User: How does this starting minibinder sit on its target, a TIGR03067 domain-containing protein from Opitutaceae?

Target: MEKNHPLPEIEGNWQVIRAELGGQPMPADAAEHVELRFSAQNYEVRFGAEATDEGTYQIDQKAPFLEIAMTGMKGVNEGKTIPGILQLKGDRLRICYALETEQAPSDFSAPAGTLNYLASYRRKP

Starting design: MSADDREFDRIFGRPPPRDARANRRFARLFDEAQRVLPGRSRALLYILVWLMQALGVEELPPPAEIREFADSRPSVRSLARFLARYRRR

Folding the sequences together gives this model.
């Protein structure tokens, strides 16, 4: 049975170009090692050669932003869902995750005092 | 910087400039993390120290606890949650 994928263009491999969490920018030396892959119904996050977070994702078409829910399938993240919002333009993607609340962020910001994680990606060849 | 990078910056904004005090603290914590977690990848060490700075965690968690957690192959989200337990007392 084939599922309708609301955003098939998200599939592929994505390199973090920049990120911030709680008002702190991720150093470029860290960002170059962080990758995100979407394949069918699964995601995988890698730090260098090591897969560190794997699971399923669901995208919901909601105004003003698409929402994503990422549910861990293995390890310490198993069964834990984080919500986010996303924007995808061609080979550029950004996702803002809410790491400590059940509701997705209302905008693409990661201010100090929050555990909002804003990551910006470019599609890998 | 490529044209794609400039377009990205126009759409999503530029990264914040580096803070000299943050750089010195980063280097100290990175050296300490490397001693506590010998043989772990630089990517993990960079992410660990970055998250400590983002969460205001000024000292590494107890070595036994951070070694055990690092062996679980933490992600950004699980490491942030782990470190949040060590924010100021």
């Amino acid at each position: 049975m084939e599922k309708n994928h609301p955003l098939p263009e998200i599939e592929g491999n994505w390199q973090v170009i920049r990120a911030e969490l709680g008002g702190q920018p991720m150093p470029a030396d860290a960002a170059e090692h962080v990758e995100l892959r979407f394949s069918a119904q699964n995601y995988e996050v890698r730090f260098g050669a090591e897969a560190t977070d794997e699971g399923t994702y669901q995208i919901d078409q909601k105004a003003p932003f698409l929402e994503i829910a990422m549910t861990g399938m293995k390890g310490v993240n198993e069964g834990k869902t984080i919500p986010g919002i996303l924007q995808l333009k061609g080979d550029r993607l950004r996702i803002c995750y809410a790491l400590e609340t059940e509701q997705a962020p209302s905008d693409f910001s990661a201010p100090a005092g929050t555990l909002n994680y804003l990551a910006s990606y470019r599609r890998k060849p | 910087m490529s044209a794609d990078d400039r377009e990205f910056d126009r759409i999503f904004g530029r990264p914040p400039p580096r803070d000299a005090r943050a750089n010195r603290r980063f280097a100290r914590l990175f050296d300490e993390a490397q001693r506590v977690l010998p043989g772990r990848s630089r990517a993990l060490l960079y992410i660990l120290v970055w998250l400590m700075q983002a969460l205001g965690v000024e000292e590494l968690p107890p070595p036994a606890e951070i070694r055990e957690f690092a062996d679980s192959r933490p992600s950004v989200r699980s490491l942030a949650r782990f470190l949040a337990r060590y924010r100021r007392r």

Advisor: All structures and binding effects here are computed, not measured. The binder's helix 3 lays Ile47 and Trp50 into a largely nonpolar patch that includes target Leu21, Met26, Pro27 and Phe47. Helix 1 lies along the target's strands near Arg92 and Arg94, and on helix 5, binder Arg77 forms a salt bridge with target Asp53. Each trial makes replacements in the binder and is compared with the reference, the best design so far.

User: What does Pro15Gln do? This loop proline only grazes target Arg18.

Advisor: The prediction is essentially unchanged, so the starting design remains the reference. The glutamine lies against target Arg18 and hydrogen-bonds to it, but an exposed bond may gain little over bonding to water.

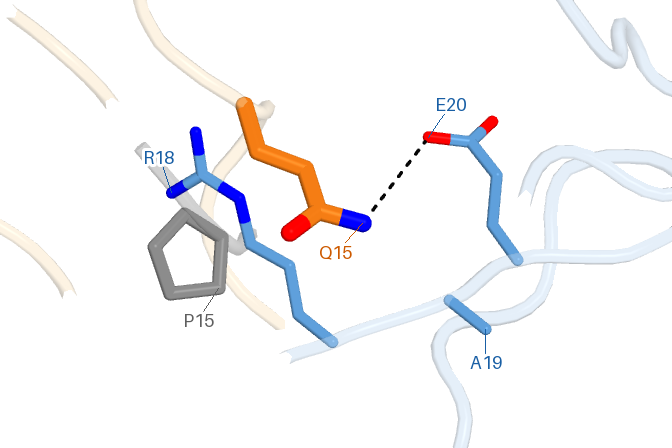
Pro15Gln near target Arg18, Ala19 and Glu20, with the old side chain gray, the new one orange and target residues blue. The close-ups each come from a single predicted structure, whose polar contacts are dashed; only those that persist from model to model count as bonds in the text.

User: And Gln53Met, on helix 3, where the glutamine brushes target Gln24?

Advisor: It comes out level and is not kept. Methionine makes equally faint contact, probably burying too little surface to matter.

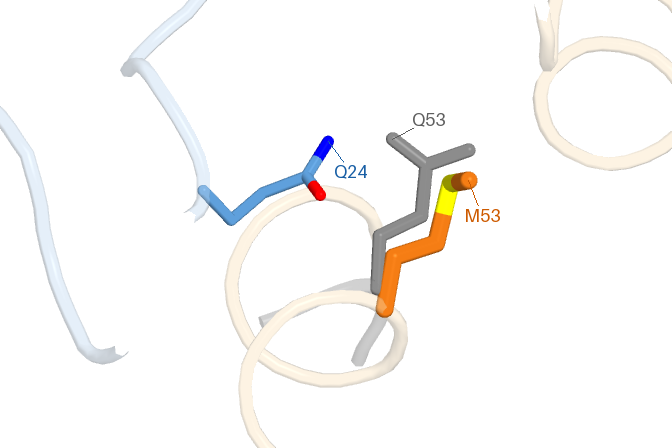
Gln53Met beside target Gln24.

User: Next is Ala3Glu + Phe12Lys + Ser78Arg. Ala3 has no steady partner, Phe12 rests on target Arg94, and Ser78 skims target Val76 and Asn77.

Advisor: Predicted binding stays about the same, as does the reference. Glu3 and Arg78 find no lasting partners, while Lys12 lies against the similarly charged target Arg92. The binder shifts, trading some helix 3 contacts for others, which may balance out.

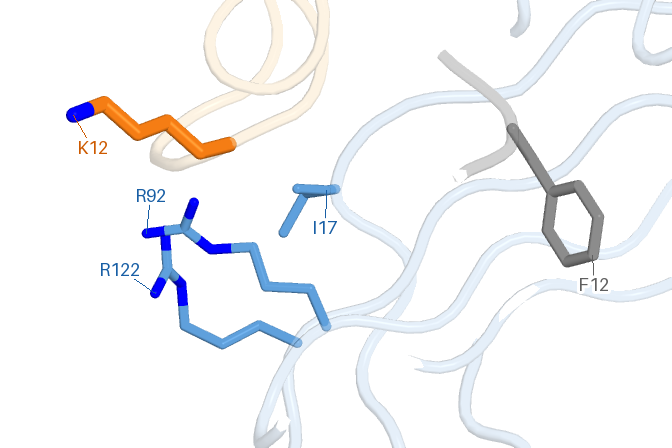
Phe12Lys with target Ile17, Arg92 and Arg122, the old binder overlaid on the new pose.

User: What about Glu7Ile + Phe26Trp + Arg87Trp? Glu7 meets target Arg92, Phe26 meets target Pro27, and Arg87 is just within reach of target Glu100 and Leu115.

Advisor: The set is predicted to weaken binding and is dropped. The variant cannot be placed reliably, so its contacts offer no explanation. Losing charges that complement the target is one possibility.

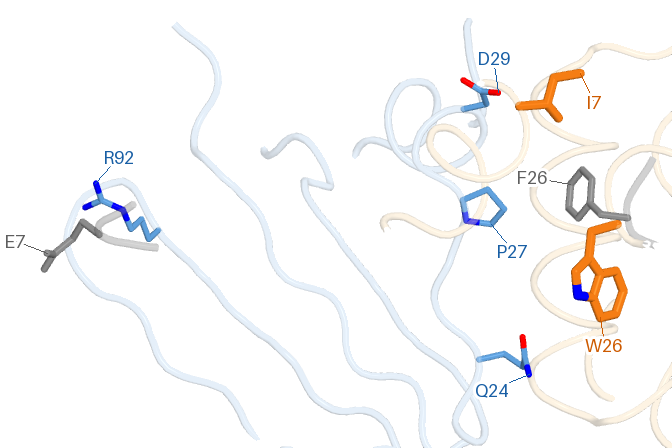
Glu7Ile and Phe26Trp with target Gln24, Pro27, Asp29 and Arg92, the variant overlaid on the earlier pose.

User: How does Phe8Asp + Arg73Lys + Ser75Thr fare? Phe8 lies against target Arg92, Ser120 and Tyr121. Arg73 grazes target Glu50, Ala51 and Thr52, and Ser75 touches target Asp53 and hydrogen-bonds to target Asn77.

Advisor: It is neither ahead nor behind in the prediction, and is set aside. In a shifted pose, Asp8 pairs with target Lys89 and binder Asp9 with target Arg92, while Lys73 and Thr75 contribute little contact. The new salt bridges may offset the lost ring.

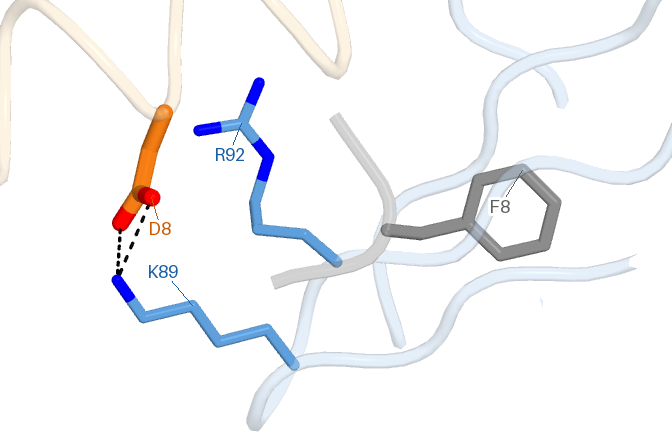
Phe8Asp with target Lys89 and Arg92, the old binder overlaid on the new pose.

User: What happens with Ala54Ile? The alanine, on helix 3, sits against target Leu21 and Gln24.

Advisor: This comes out behind in the prediction and is discarded. No dependable binding arrangement emerges. The likely reason is space: where a helix lies close to the target, a methyl group fits but a branched side chain may push the surfaces apart.

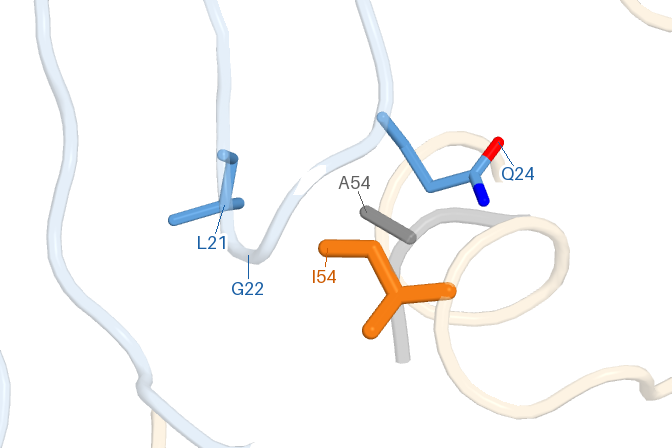
Ala54Ile beside target Leu21, Gly22 and Gln24.

User: And Phe8His + Ala43Phe + Ala54Asp? Phe8 and Ala54 have the partners just described, and Ala43 touches target His33 and Phe47.

Advisor: Predicted binding weakens, so the reference stands. The binder's placement is again uncertain. Enlarging two closely seated alanines could crowd helix 3, though no single replacement can be blamed.

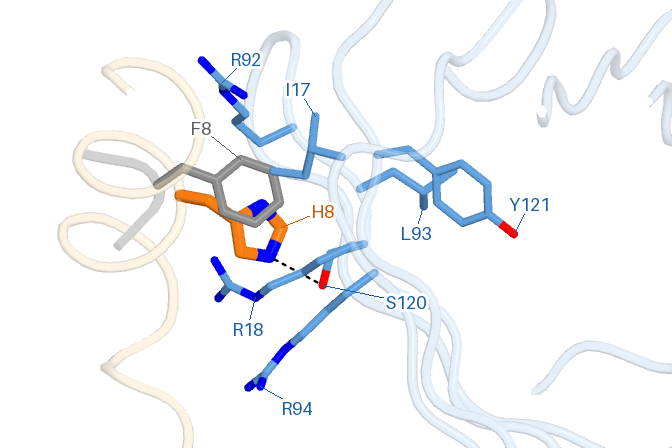
Phe8His among target Ile17, Arg18, Arg92, Leu93, Arg94, Ser120 and Tyr121.

User: Then Phe26Trp + Leu55Lys + Ala80Ser. Phe26 rests on target Pro27, Leu55 on target Leu115, and Ala80 brushes target Leu99.

Advisor: The prediction hardly moves, and none is kept. Trp26 retains the proline contact, while Lys55 forms a salt bridge and Ser80 a hydrogen bond with target Glu100. The pose shifts, and these polar gains may merely replace lost nonpolar contact.

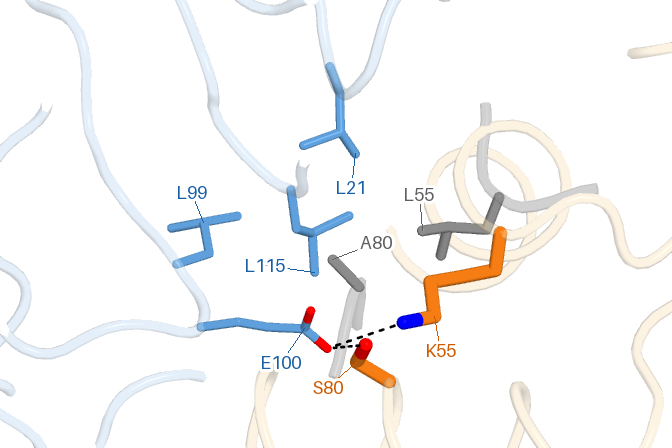
Leu55Lys and Ala80Ser with target Leu21, Leu99, Glu100 and Leu115.

User: What of Tyr46Phe + Gln53Met + Val76Ile? Tyr46 touches target Asp29 and Ala30, Gln53 grazes target Gln24, and binder Val76 sits against target Phe47 and Tyr117.

Advisor: Together they are predicted to strengthen binding greatly, and this becomes the reference. Phe46 adds target Pro27 to its partners, Met53 settles against target Gln24, and Ile76 meets the same aromatic rings with a larger side chain. Snugger nonpolar packing is a plausible cause. Gln53Met did nothing alone, so the gain probably needs at least one of the others.

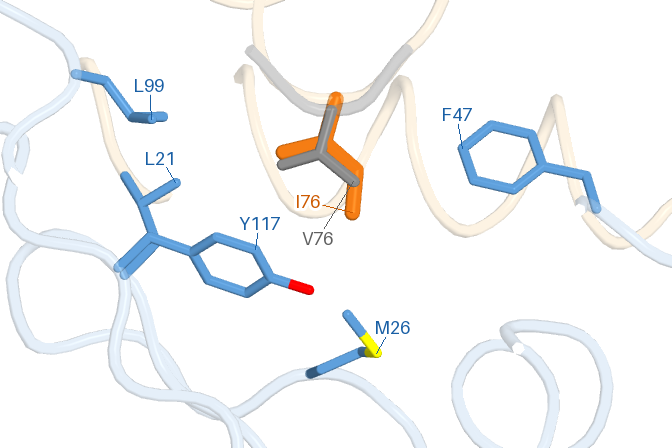
Val76Ile among target Leu21, Met26, Phe47, Leu99 and Tyr117.

User: From there, what does Arg18Lys + Leu51Phe + Met53Ala do? Binder Arg18 skims target Pro25, Leu51 contacts target Leu21, and Met53 contacts target Gln24.

Advisor: It falls far behind in the prediction and is dropped. Lys18 has no steady partner, Phe51 reaches target Leu99 as well as Leu21, and Ala53 still touches target Gln24. Binder Arg81 loses contact with target Lys80. The ring may be too bulky, but the contacts do not clearly explain so large a loss.

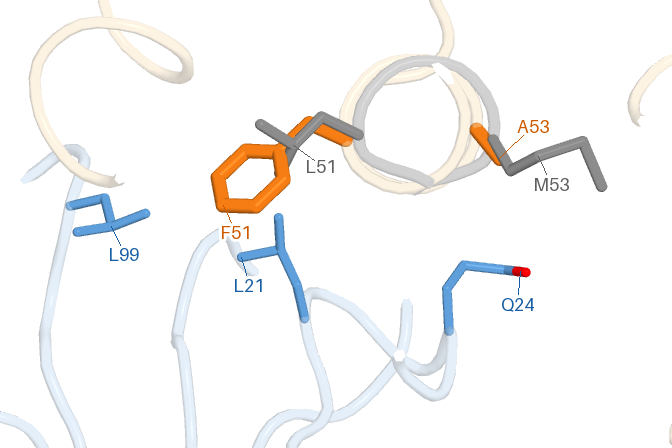
Leu51Phe and Met53Ala with target Leu21, Gln24 and Leu99.

User: And Leu51Arg + Ile76Val + Ser78Thr? Leu51 rests on target Leu21, Ile76 on target Phe47 and Tyr117, and Ser78 lightly touches target Val76 and Asn77.

Advisor: A large weakening is predicted, leaving the reference in place. The variant finds no convincing position. Putting a charge against a leucine is probably costly, and the return to valine may loosen the packing.

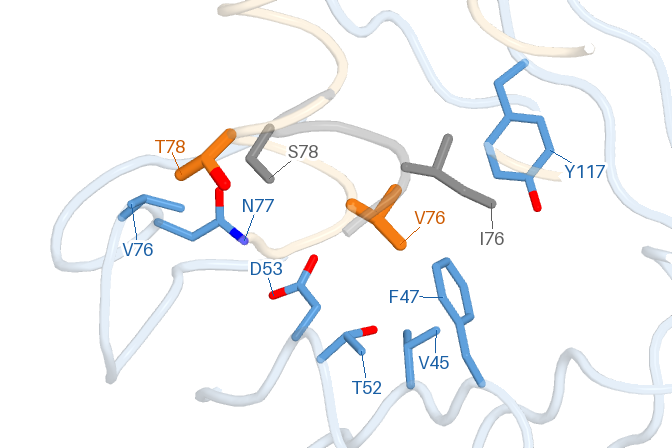
Ile76Val and Ser78Thr with target Val45, Phe47, Thr52, Asp53, Val76, Asn77 and Tyr117, the variant overlaid on the earlier pose.

User: Next comes Glu7Gln + Ile11Trp + Phe46Glu. Glu7 now only grazes target Arg92, Ile11 brushes target Lys89 and Arg92, and Phe46 covers target Pro27, Asp29 and Ala30.

Advisor: This comes out far ahead in the prediction, and all three enter the reference. Trp11 spreads across target Arg18, Ala19, Glu20, Arg94, Leu118 and Ser120, with a backbone hydrogen bond to Ser120. Gln7 hydrogen-bonds to target Arg94 and the backbone of Phe108. Glu46 keeps target Pro27 and bonds to the backbone of Ala30, despite the nearby negative Asp29. The broad indole ring looks the likeliest contributor, although it is not tested alone.

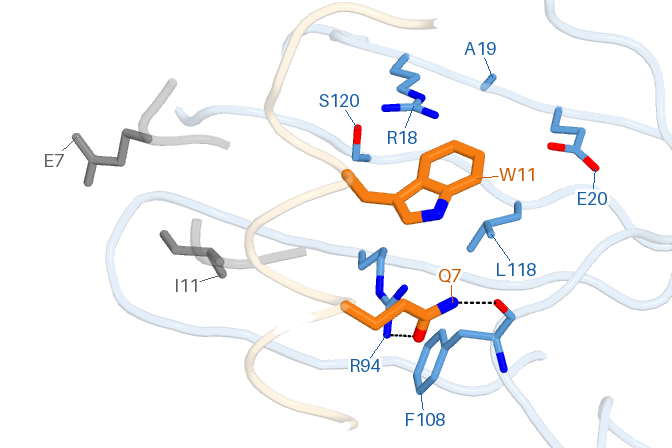
Ile11Trp and Glu7Gln with target Arg18, Ala19, Glu20, Arg94, Phe108, Leu118 and Ser120, the old binder overlaid on the new pose.

User: How about Asp4Leu + Pro16Asp + Ala43Trp? Asp4 hydrogen-bonds to target Gln87, Pro16 skims target Arg18, and Ala43 meets target His33 and Phe47.

Advisor: Binding is predicted to weaken sharply, so these are discarded. Leu4 touches target Phe65 and Gln87, Asp16 has no stable partner, and Trp43 lies against target Phe47, Glu50 and Thr52, hydrogen-bonding to the glutamate. Binder Asp5 loses its salt bridge to target Lys89, and Trp11 loses target Ala19. Accommodating the new ring may unseat helix 1.

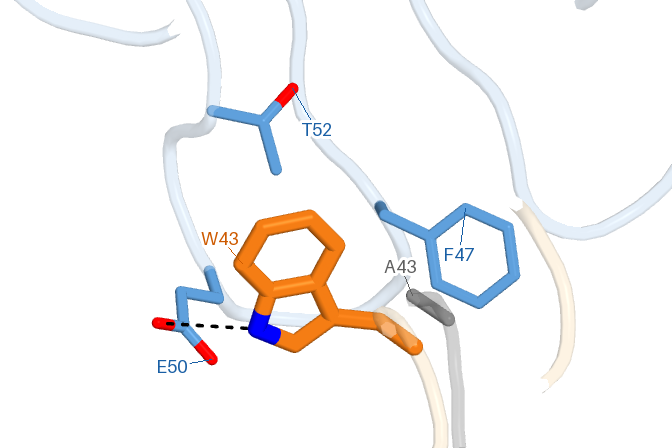
Ala43Trp with target Phe47, Glu50 and Thr52, the old binder overlaid on the new pose.

User: What follows from Ala54Glu + Arg81Lys + Arg87Leu? Ala54 touches target Leu21 and Gln24. Arg81 lies against target Lys80 and hydrogen-bonds to target Asn77 and the Val76 backbone, while Arg87 pairs with target Glu100.

Advisor: The variant lands far behind in the prediction and is not kept. Glu54 retains only target Gln24, Lys81 just reaches target Glu100, and Leu87 has no steady partner. Binder Trp50 and Met53 both lose target Gln24, again suggesting crowding at position 54, though the lost arginine bonds may matter too.

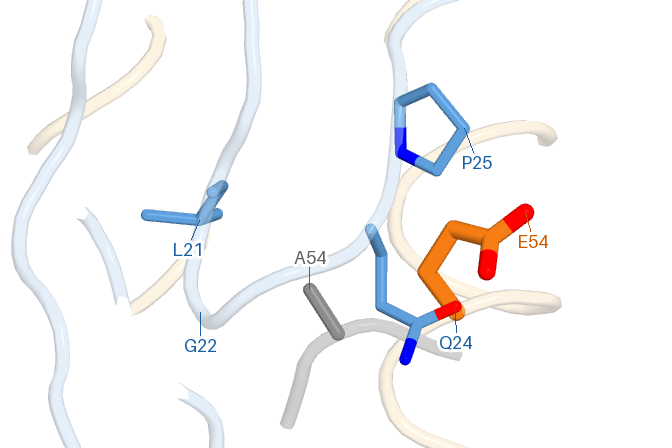
Ala54Glu beside target Leu21, Gly22, Gln24 and Pro25.

User: And Phe8Thr + Pro74Gly + Arg81Phe? Phe8 now rests on target Gln87, Lys89, Arg92 and Arg94, Pro74 grazes target Thr52, and Arg81 has those same hydrogen bonds.

Advisor: They are predicted to weaken binding, and the reference holds. Thr8 hydrogen-bonds to target Arg92, Gly74 still grazes target Thr52, and Phe81 moves to target Leu99. Binder Asp5, Gln7 and Asp9 all lose polar bonds, so in this pose the Phe8 ring may help position helix 1.

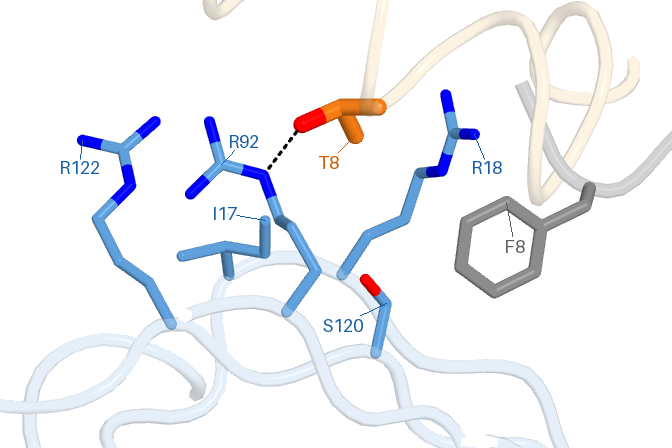
Phe8Thr with target Ile17, Arg18, Arg92, Ser120 and Arg122, the old binder overlaid on the new pose.

User: What about Asp5Trp + Gln7Tyr + Arg77Gln? Asp5 pairs with target Lys89, and Gln7 bonds to target Arg94 and Phe108. Arg77 pairs with target Asp53, bonds to target Tyr43 and the Lys80 backbone, and touches target Asn77 and Ile82.

Advisor: Predicted binding is much weaker, and the set is dropped. Trp5 has no lasting contact, Tyr7 only brushes target Arg94, and Gln77 lies against target Ile82 and Leu99 without the arginine's bonds. Stripping polar anchors from both helices probably explains the loss.

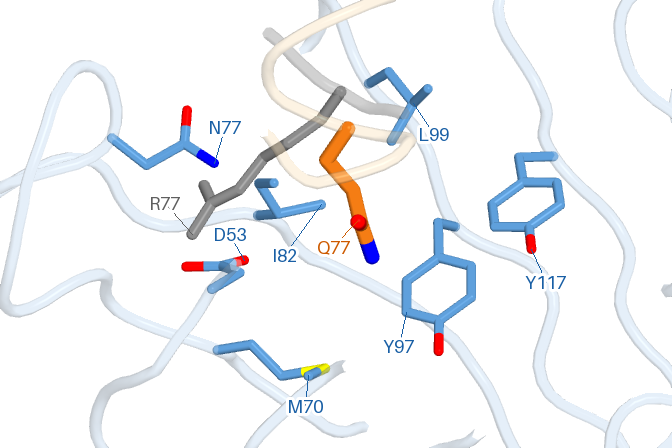
Arg77Gln among target Asp53, Met70, Asn77, Ile82, Tyr97, Leu99 and Tyr117.

User: Then Leu44Lys + Glu46Asp + Arg81Ile. Leu44 touches target Phe47, Glu46 meets target Pro27 and Ala30 near Asp29, and Arg81 bonds to target Val76 and Asn77.

Advisor: This is about even in the prediction, so the reference stays. Lys44 keeps target Phe47 and adds a salt bridge to target Glu50. Asp46 loses the backbone bond, and Ile81 swaps its hydrogen bonds for contact with target Leu99. Gains and losses may cancel.

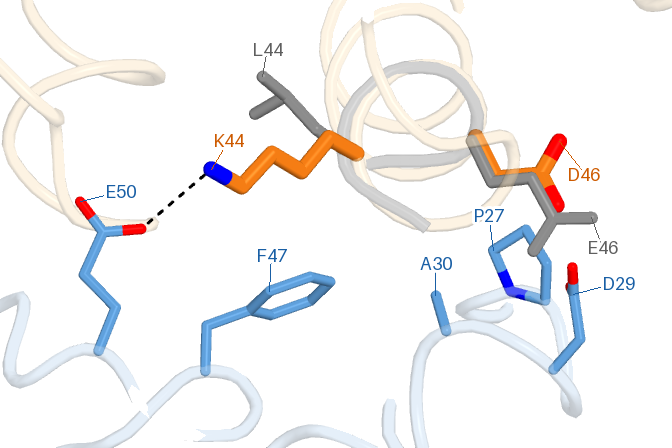
Glu46Asp and Leu44Lys with target Pro27, Asp29, Ala30, Phe47 and Glu50.

User: What does Gln7Asp do? The glutamine hydrogen-bonds to target Arg94 and the backbone of target Phe108.

Advisor: It is predicted to strengthen binding and joins the reference. Asp7 gives up the backbone bond but forms a salt bridge with target Arg94. As the sole replacement it earns the credit, probably because a negative charge suits this positive patch.

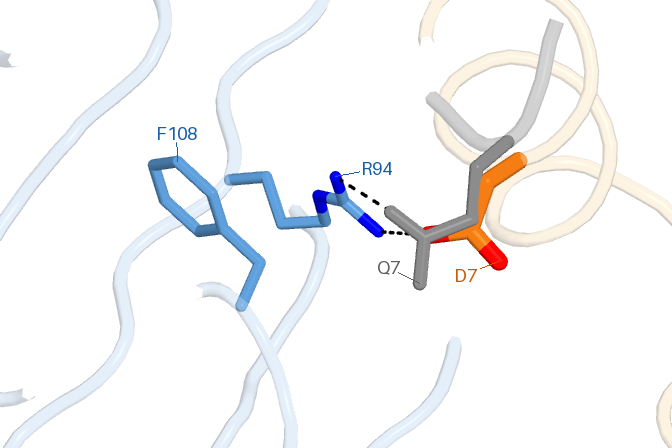
Gln7Asp with target Arg94 and Phe108.

User: And Arg10His + Glu46Arg + Arg81Trp? Arg10's backbone bonds to target Arg18, Glu46 sits by target Pro27, Asp29 and Ala30, and Arg81 still bonds to target Val76 and Asn77.

Advisor: The combination comes out behind in the prediction and is not adopted. His10 keeps the backbone bond, Arg46 pairs with target Asp29, and Trp81 rests on target Lys80 and Ile82 while bonding to the Leu99 backbone. Binder Trp11 loses target Arg94, and this, with the bonds given up at 46 and 81, may outweigh the new salt bridge.

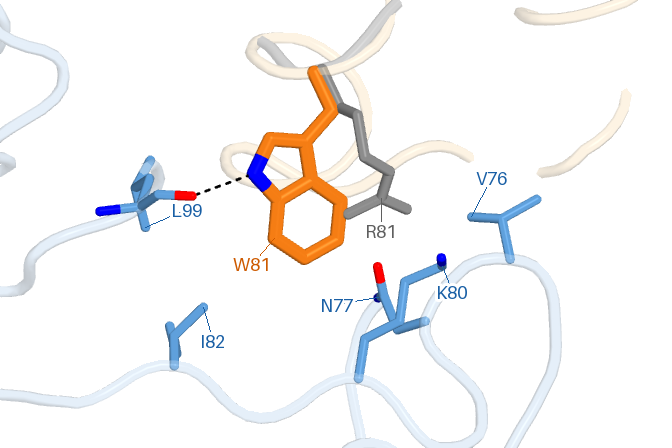
Arg81Trp with target Val76, Asn77, Lys80, Ile82 and Leu99.

User: Which design is best overall, and what does this target want?

Advisor: The best carries Glu7Asp + Ile11Trp + Tyr46Glu + Gln53Met + Val76Ile. It comes out far ahead of the start in the prediction, with a confidently modelled interface.

Final design: MSADDRDFDRWFGRPPPRDARANRRFARLFDEAQRVLPGRSRALLEILVWLMMALGVEELPPPAEIREFADSRPSIRSLARFLARYRRR

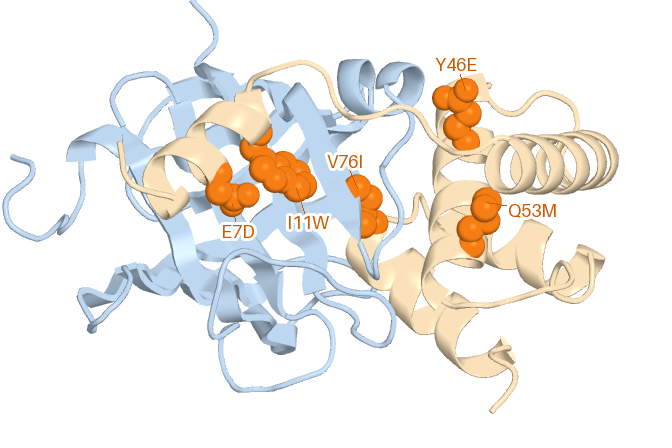
The final complex, with the target pale blue, the binder pale orange and side chains that differ from the start as orange spheres.

The predictions favor a close nonpolar fit along binder helix 3, with Ile47, Trp50 and Leu51 covering the patch around target Leu21, Met26 and Phe47, and Ile76 from helix 5 against target Tyr117. Ile47 and Trp50 are never varied, so their role is inferred from contacts.

On helix 1, they favor tryptophan at 11 across the target's strands, phenylalanine at 8, and acidic residues at 5, 7 and 9 facing target Lys89, Arg94 and Arg92. Of these, only Asp7's benefit is isolated. Binder Arg77 appears worth keeping for its bonds around target Asp53, while position 46 accepts either an aromatic or an acidic side chain.

The predictions disfavor anything larger than alanine at binder positions 43 and 54, and a ring or charge at 51, though only Ala54Ile is tested alone. Extra polar bonds at the rim seem to offer little, especially when the established packing is disturbed.